# Tuning a nanobody against phosphoenolpyruvate--glycerone phosphotransferase

The target is phosphoenolpyruvate--glycerone phosphotransferase from Eubacteriales.

Target sequence: MAEALSKQYFINVIKDLIPWSEARKEYFTDLDSAIGDGDHGMNLSIGFREVGAHVDEWSAESVASFYKKVGKALLDKVGGSAGPLYGSFFMKFGVPIKQKGSDEGASFDEFVEMMDKAVAIIQKRGKSTIGEKTMNDTLMPAFDALKAAHDAGDDIKTAMGKAVEAGKAGLESTRDMIATKGRAMRLGERAIGHLDPGAASTAEMLEIFYKNMPDA

Starting nanobody, numbered sequentially rather than by an antibody scheme: QVQLQESGGGLVQPGSSLRLSCAASGFTFSNYYMHWVRQAPGKGPEWVSIISAIFGQTNYATSVKGRFSISRDNPSKTLYLQMNSLRPEDSAVYYCARDPPGGPLVPRNFNFDYRGQGTQVTVSS

Structure prediction before any mutation:
């Protein structure tokens, strides 16, 4: 199948996530202060600093190996529930292209499979469903929109744009939800009116995947 | 030509079970969130349940949670609602409804683009 995304695309995504985690850490931490521990942005920045310390070395490996190392760093360094979830996302993301060589990227079909694996592990590890005020409320609608656009014959950047918009709609829906997971579940109806910090950081992460895609 | 055809309704006693089916055609079923919605005489529509497209994630209205179970079979393009411990207040016409990807995830904002003709469920002693 024809390559739609180069190896350099996958490197650029990680390289953009590193400064993004620093630039946005106060915003995500402020969201988290309203309904949680007040540390989501700080936790992500710690994990992505570890990634940044190794990114040049790790990016010489295959995309799958590189993303697995990114995921392990996040798992090891990020506190709270975000560490296992973000770590698992990145560790599973490369699984469909595990056998590709160190200079290879991915086809559009392969990218959909990569997102499928990454989103599926969040469902398993988070043990949440839609409507429960978690990062799943961004990821699930984003993946479903990506798949629908892929099946409709859209080019990859158009499809990922639709995924980003669906993720933003899911994020905004978290404002009206009562949390059933994590620390926020003790708030009950007091959680209404506040965005979920994990859903918010995830929506911005997906936008970085989108913005790095080549124009059609 | 999107088509949704509900079946499986009937007249039952309180405490009984029923299984509703919805046969879908004319669209890529596996790309859509599916819902059950019900409408009792003289009342507005009431959302009952949602199931996501690929991973089959579900949620329920509080009035039915623990008693009703939504499921789907994407290869056969069929949506199901298992209704247990039925009560008289569950009496309504039940519709399956399609939800395009990217819509809102909270019940008051759902915007269904198609629904079927419905199947009548009547729970009375």
């Amino acid at each position: 199948m024809a390559e739609a995304l180069s190896k350099q695309y996958f490197i650029n995504v990680i390289k953009d996530l590193i400064p993004w985690s620093e630039a946005r850490k106060e915003y995500f931490t402020d969201l988290d202060s309203a309904i949680g521990d007040g540390d989501h942005g700080m936790n992500l920045s710690i994990g992505f600093r570890e990634v940044g310390a190794h990114v040049d070395e790790w990016s010489a490996e295959s995309v799958a190996s590189f993303y697995k190392k990114v995921g392990k760093a996040l798992l090891d360094k990020v506190g709270g529930s975000a560490g296992p979830l973000y770590g698992s996302f990145f560790m599973k993301f490369g699984v469909p292209i595990k056998q590709k060589g160190s200079d290879e990227g991915a086809s559009f079909d392969e990218f959909v499979e990569m997102m499928d694996k990454a989103v599926a592990i969040i469902q398993k590890r988070g043990k949440s469903t839609i409507g429960e005020k978690t990062m799943n409320d961004t990821l699930m609608p984003a993946f479903d929109a990506l798949k629908a656009a892929h099946d409709a014959g859209d080019d990859i950047k158009t499809a990922m744009g639709k995924a980003v918009e669906a993720g933003k709609a899911g994020l905004e829906s978290t404002r009206d939800m009562i949390a059933t997971k994590g620390r926020a579940m003790r708030l009950g109806e007091r959680a209404i009116g506040h965005l979920d910090p994990g859903a918010a950081s995830t929506a911005e992460m997906l936008e970085i995947f989108y913005k790095n895609m080549p124009d059609a | 030509q999107v088509q949704l055809q509900e079946s499986g309704g009937g007249l039952v006693q309180p405490g009984s079970s029923l299984r509703l089916s919805c046969a879908a055609s004319g669209f890529t079923f596996s790309n859509y969130y599916m819902h059950w919605v019900r409408q009792a005489p003289g009342k507005g529509p009431e959302w009952v349940s949602i199931i996501s497209a690929i991973f089959g994630q579900t949620n329920y209205a509080t009035s039915v949670k623990g008693r009703f179970s939504i499921s789907r079979d994407n290869p056969s393009k069929t949506l199901y609602l298992q209704m247990n411990s039925l009560r008289p207040e569950d009496s309504a016409v039940y519709y399956c409804a399609r939800d395009p990807p990217g819509g809102p995830l909270v019940p008051r904002n759902f915007n269904f683009d198609y629904r079927g003709q419905g199947t009548q469920v009547t729970v009375s002693s």

All structures and binding effects here are computed, not measured.

## 1. F55Y

After F55Y, the binder is predicted to hold the target about as tightly as the starting design, which remains the template (the best design so far). The binder's Phe55, in CDR2, lies against target Asp116, Val119, Ala120, Met140 and Phe143. Tyrosine keeps Met140 and Phe143, adds Gln123, and hydrogen-bonds to the side chain and backbone of Asp116. However, it gives up Val119 and Ala120, while binder Gln57 loses Met140. The polar gains may simply offset the lost packing.

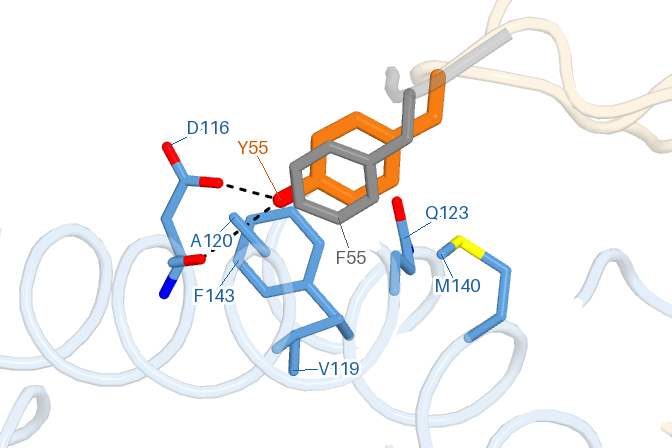
F55Y, with the old side chain gray, the new one orange, and target residues including Asp116, Met140 and Phe143 blue. The close-ups each come from a single predicted structure, whose polar contacts are dashed; a bond that most other predictions lack is treated as absent in the text.

## 2. Y33P and G102M

Combining Y33P and G102M yields a binder modelled to grip far less firmly than the template. Binder Tyr33, in CDR1, rests against and hydrogen-bonds to target Asp144, while Gly102, in CDR3, only grazes target Ala166 and Ala169. The variant has no reliable bound structure. Proline removes the ring and restricts the backbone, and methionine adds bulk, so either swap could be responsible.

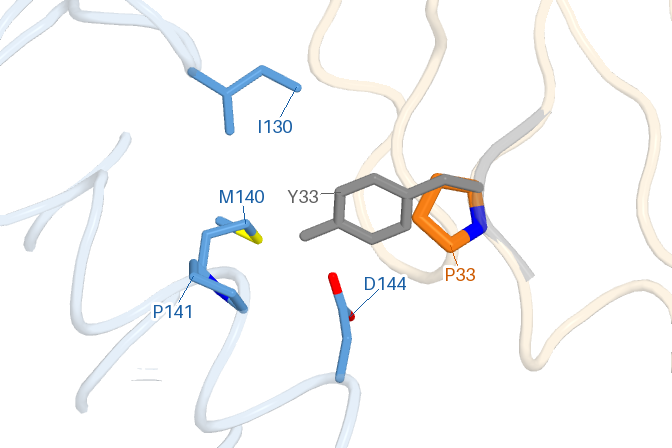
Y33P overlaid on the template's pose, near target Met140, Pro141 and Asp144.

## 3. Y33H

With Y33H, binding is expected to fall far below the template's, so changing this CDR1 position is enough to do damage. Histidine is aromatic, but smaller and more polar than tyrosine, and may neither fill the same space nor reach target Asp144. That remains an inference, because the variant cannot be placed with confidence.

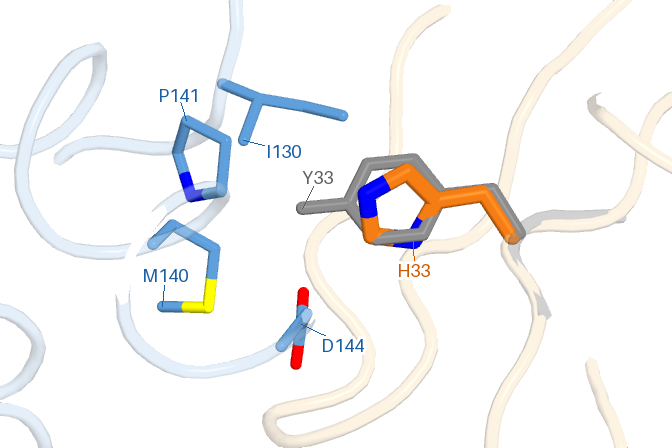
Y33H laid onto the template's pose, with target Ile130, Met140 and Asp144.

## 4. G102N

The G102N mutant should, by prediction, bind far less avidly than the template. The glycine's faint contact with target Ala166 and Ala169 does not explain such a loss, and no dependable complex emerges. Perhaps CDR3 needs a backbone shape that favors glycine, or has no room here for a side chain.

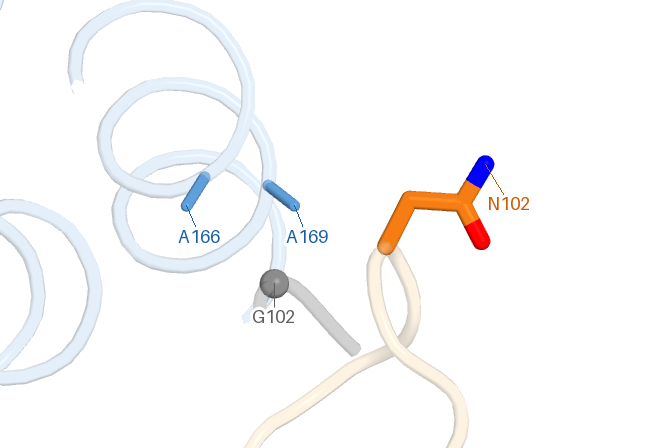
G102N beside target Ala166 and Ala169.

## 5. A53G and P101G

Carrying A53G and P101G, the nanobody is predicted to be a far weaker binder than the template, with no settled position on the target. Ala53, in CDR2, only brushes target Asp144, and Pro101, in CDR3, sits against target Ala145. Glycines remove side-chain surface and loosen both loops, which could raise the cost of ordering them. The effects of the two swaps cannot be separated.

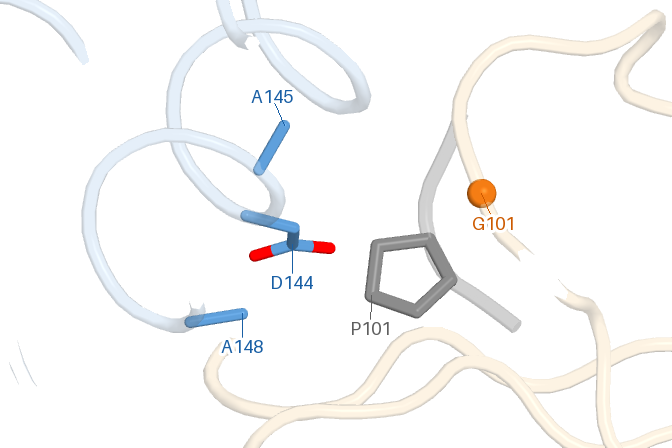
P101G with target Asp144, Ala145 and Ala148.

## 6. Y33K and F55M

After Y33K and F55M, the binder's computed hold is far looser than the template's. Flexible chains replace both the ring that meets target Asp144 and the ring that covers target Val119, Met140 and Phe143, and their new contacts are uncertain. Variant 3 makes losing Tyr33 a plausible cause, though the methionine may contribute.

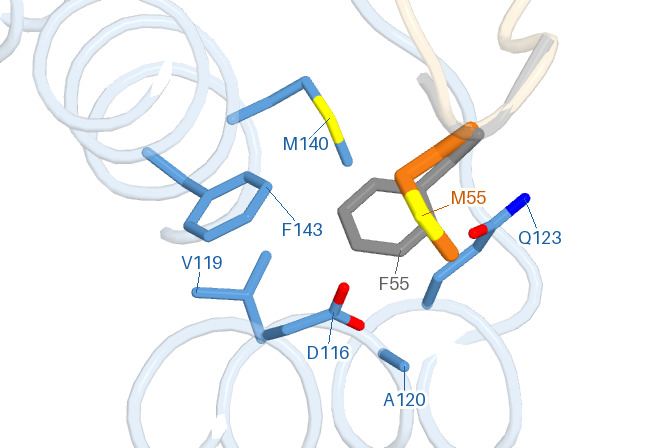
F55M overlaid on the template's pose, among target Asp116, Val119, Met140 and Phe143.

## 7. N109L

N109L yields a binder expected to grip much less firmly than the template. Asn109, in CDR3, makes only glancing contact with target Asp176, and the variant gives no trustworthy complex, so contacts leave the result unexplained. The polar amide may support the loop's shape in a way leucine cannot.

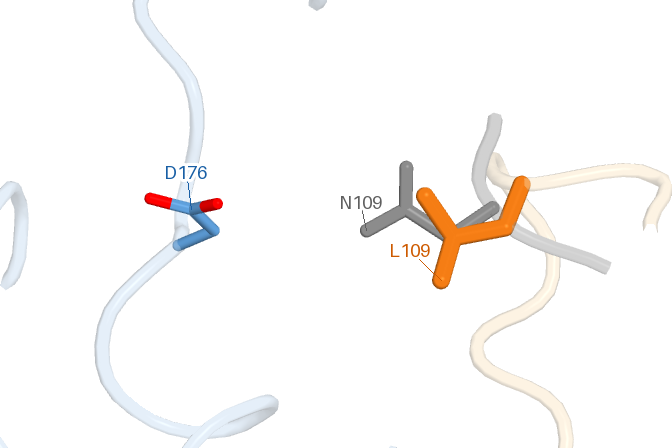
N109L near target Asp176.

## 8. I54V

With I54V, binding is expected to increase, and this variant becomes the template. Both isoleucine and valine at this CDR2 position rest against target Phe143, so no new contact at the site accounts for the gain. Valine stays hydrophobic and beta-branched with one carbon fewer, which may let the loop settle more comfortably against the target helix.

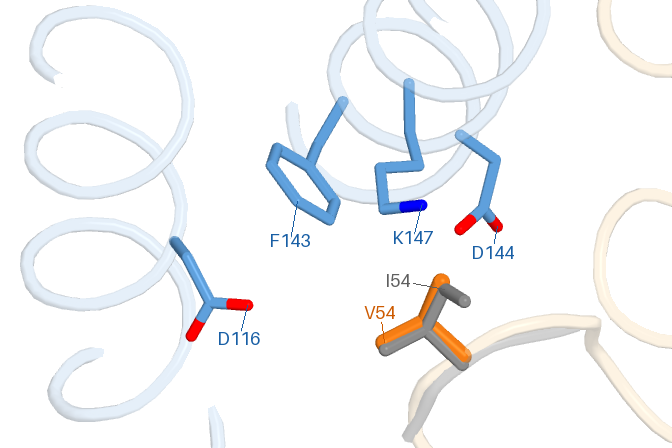
I54V with target Asp116, Phe143, Asp144 and Lys147.

## 9. I50L

The I50L mutant is predicted to bind less avidly than the template, so Ile50 stays. Either side chain at this CDR2 position meets Ile130 in a target loop, and binder Leu105 even gains packing against target Ile130 and Ser173. The contacts therefore don't explain the decline. Moving the side chain's branch point may subtly worsen the fit.

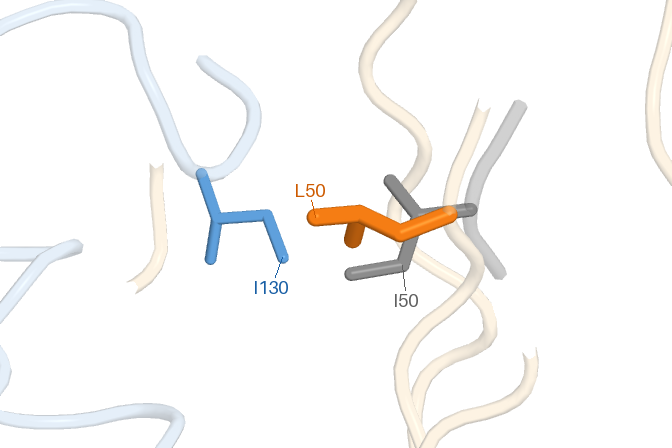
I50L beside target Ile130.

## 10. F55N

Carrying F55N, the nanobody is computed to be a far weaker binder than the template. There, binder Phe55 spreads across target Asp116, Val119, Ala120, Gln123, Met140 and Phe143. With asparagine, no convincing bound arrangement appears. A short, polar amide probably leaves the hydrophobic part of this patch uncovered, whereas the tyrosine in variant 1 still supplies a ring.

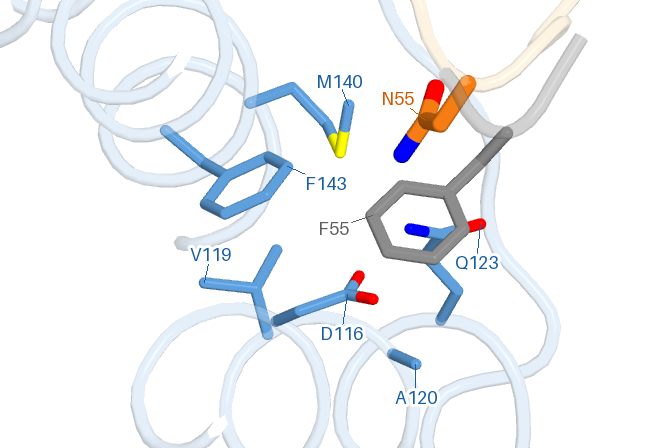
F55N among target Asp116, Val119, Met140 and Phe143.

## 11. Q57Y

After Q57Y, the binder is modelled to hold on about as tightly as the template, and the swap is not carried forward. Gln57, in CDR2, hydrogen-bonds to target Asn136 and the backbones of Ser128 and Ile130, and touches Gln123, Thr129, Ile130 and Met140. Tyrosine retains only the packing with Ile130 and Met140.

The binder also shifts. Its Ser52 and the backbone of its Ala53 now hydrogen-bond to target Asp144, which binder Val54 also contacts. Meanwhile, binder Tyr33 loses its bond to Asp144, and binder Asn31 leaves target Ala148 and Asp151. These gains and losses apparently balance.

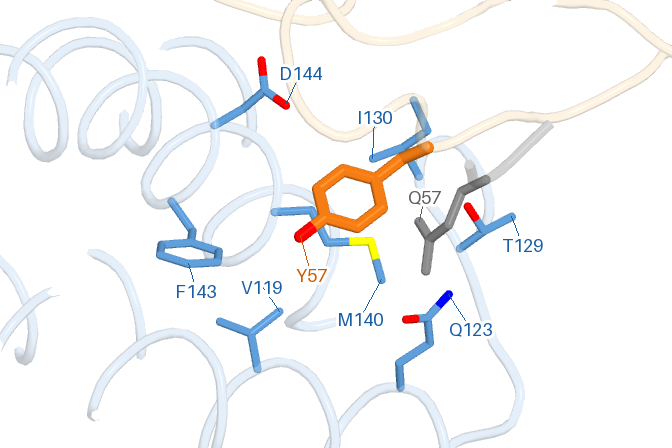
Q57Y with target Thr129, Ile130, Met140 and Asp144.

## 12. F55Y and Q57E

Pairing F55Y with Q57E yields a predicted grip far less firm than the template's, and no reliable pose. F55Y alone is neutral on the starting design, so suspicion falls on Q57E, although it is not isolated. Glutamate cannot donate hydrogen bonds as glutamine can around target Ser128, Ile130 and Asn136, and it brings negative charge toward an already acidic surface.

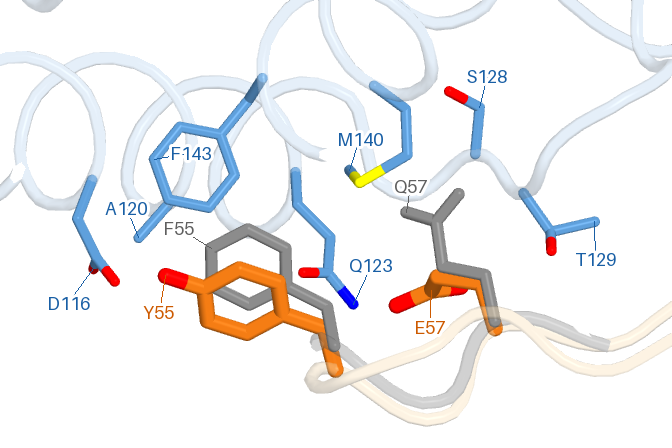
F55Y and Q57E laid onto the template's pose, near target Asp116, Ser128, Thr129 and Met140.

## 13. F55Y and P101V

With F55Y and P101V, binding is expected to decrease relative to the template. Binder Tyr55 keeps most of phenylalanine's packing and hydrogen-bonds to target Asp116. In CDR3, Pro101 lies against target Asp144 and Ala145, but valine finds no lasting contact. Binder Leu105 also loses target Pro141 and its backbone bond to Ser173, and binder Asn31 loses its bond to target Asp151. This suggests that proline helps position CDR3, though neither swap is tested alone on this template.

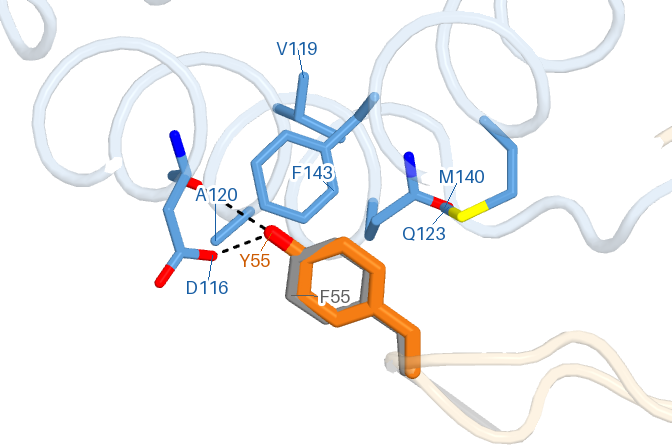
F55Y with target Asp116, Val119, Met140 and Phe143.

## 14. L105Y

The L105Y mutant should bind far less avidly than the template, according to the prediction. Leu105, in CDR3, nestles among target Asp137, Pro141 and Met177, with its backbone hydrogen-bonded to Ser173. The variant's placement is unresolved, but a longer, rigid ring may not fit that space.

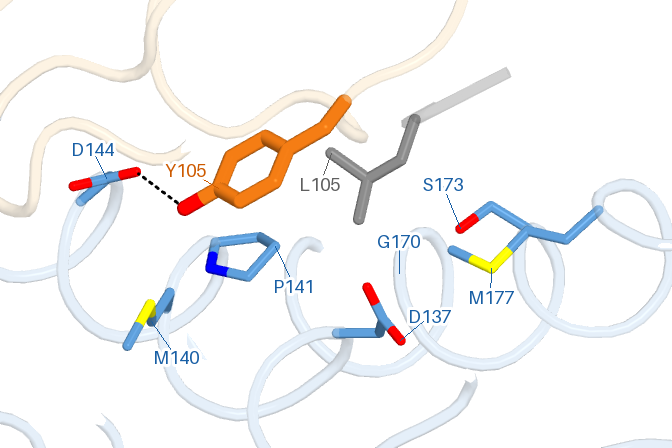
L105Y among target Asp137, Pro141, Ser173 and Met177.

## 15. A53Y

Carrying A53Y, the nanobody is expected to be a much weaker binder than the template. Ala53, in CDR2, scarcely reaches target Asp144, but light contact need not mean spare room. Tyrosine may crowd the target helix or the binder's own loops, though there is no dependable structure to confirm it.

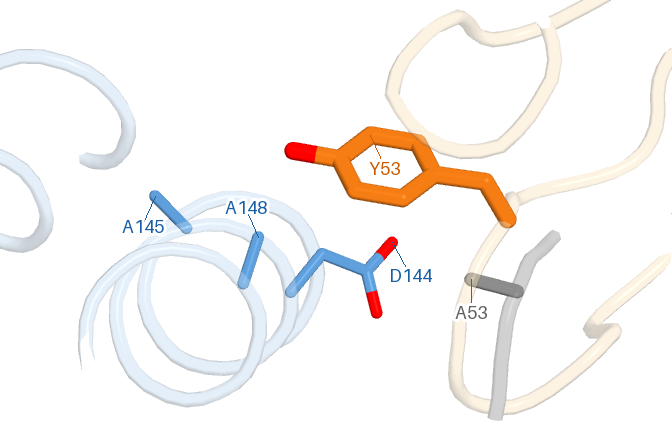
A53Y beside target Asp144, Ala145 and Ala148.

## 16. N31Y and Q57E

After N31Y and Q57E, the binder is predicted to hold on far more loosely than the template, in no well-defined orientation. Asn31, in CDR1, touches target Ala148 and hydrogen-bonds to Asp151, an arrangement that bulky tyrosine may disrupt. Binder Glu57 raises the same concerns about charge and hydrogen bonding as in variant 12. Either swap, or both, could cause the drop.

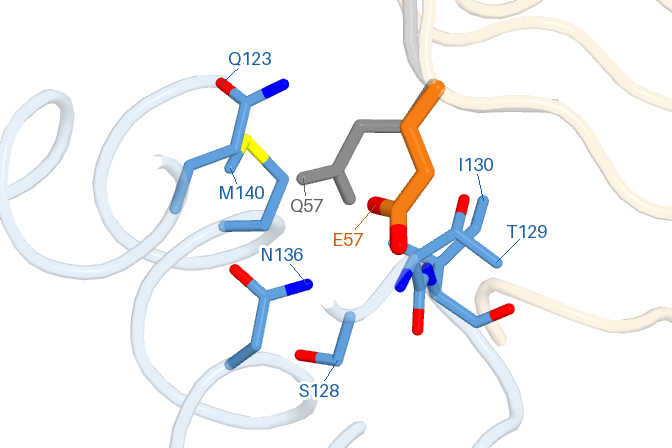
Q57E overlaid on the template's pose, with target Ser128, Ile130, Asn136 and Met140.

## 17. F55R and Q57Y

Together, F55R and Q57Y yield a binder predicted to grip far more firmly than the template, and both swaps are kept. Binder Arg55 forms a salt bridge with target Asp116, lies along Phe143 and Asp144, and bonds to Asp144 through its backbone. Binder Tyr57 gives up glutamine's hydrogen bonds and covers target Val119, Met140 and Phe143, previously the partners of binder Phe55.

As in variant 11, the pose shifts. Binder Ser52 and the Ala53 backbone gain hydrogen bonds to target Asp144, binder Tyr33 loses its own, and binder Asn31 releases target Ala148 and Asp151. Since Q57Y alone is neutral, the gain requires arginine, but F55R is never tested alone. Plausibly, tyrosine takes over the hydrophobic patch and frees position 55 to pair with a charge.

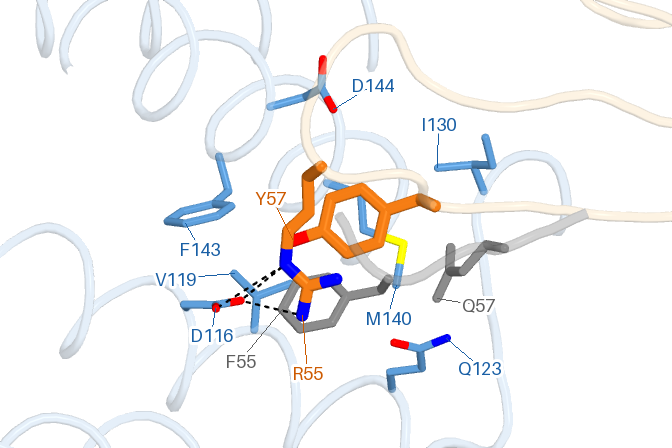
F55R and Q57Y with target Asp116, Val119, Met140, Phe143 and Asp144.

## What this target wants from a binder

The best design overall carries I54V, F55R and Q57Y. It has a confidently modelled interface and is predicted to bind far better than the starting nanobody.

Final sequence: QVQLQESGGGLVQPGSSLRLSCAASGFTFSNYYMHWVRQAPGKGPEWVSIISAVRGYTNYATSVKGRFSISRDNPSKTLYLQMNSLRPEDSAVYYCARDPPGGPLVPRNFNFDYRGQGTQVTVSS

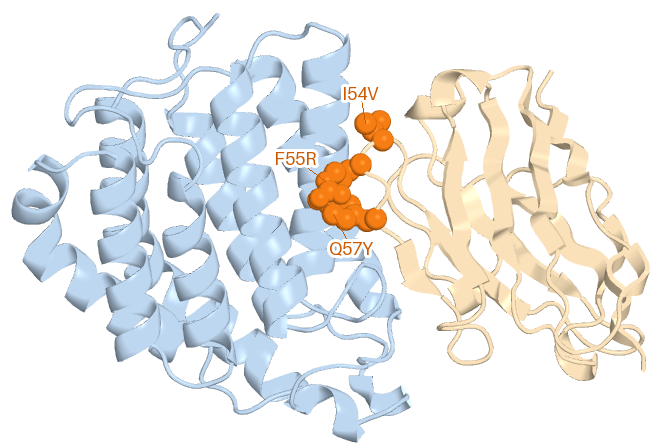
The whole final complex, with the target pale blue, the binder pale orange, and the I54V, F55R and Q57Y side chains as orange spheres.

The predictions favor an interface led by CDR2. It pairs a long, positive side chain at binder position 55, reaching target Asp116, with an aromatic ring at 57 over target Val119, Met140 and Phe143. Target Asp144 takes hydrogen bonds from binder Ser52 and the backbone of residues 53 to 55. Compact side chains suit that stretch: alanine at 53, and valine at 54, which ends up against target Lys147 and Ala148. Isoleucine is preferred to leucine at binder position 50, against target Ile130, while binder Thr58 and Asn59 hydrogen-bond to the same target loop.

CDR3 supplies a further patch. In the final pose, its Pro104 meets target Pro141 and Gly170, its Val106 meets Ser173, Asp176 and Met177, and its Arg108 bonds to the Asp176 backbone.

On the templates tested, the predictions argue against tyrosine at binder positions 53 or 105, asparagine at 55 or 102, histidine at 33 and leucine at 109. Glutamate at 57 and replacements for Pro101 also look unfavorable, though that evidence comes only from paired swaps. Above all, the predictions favor keeping the target's hydrophobic patch covered, satisfying its aspartates, and treating even lightly contacting loop residues with care.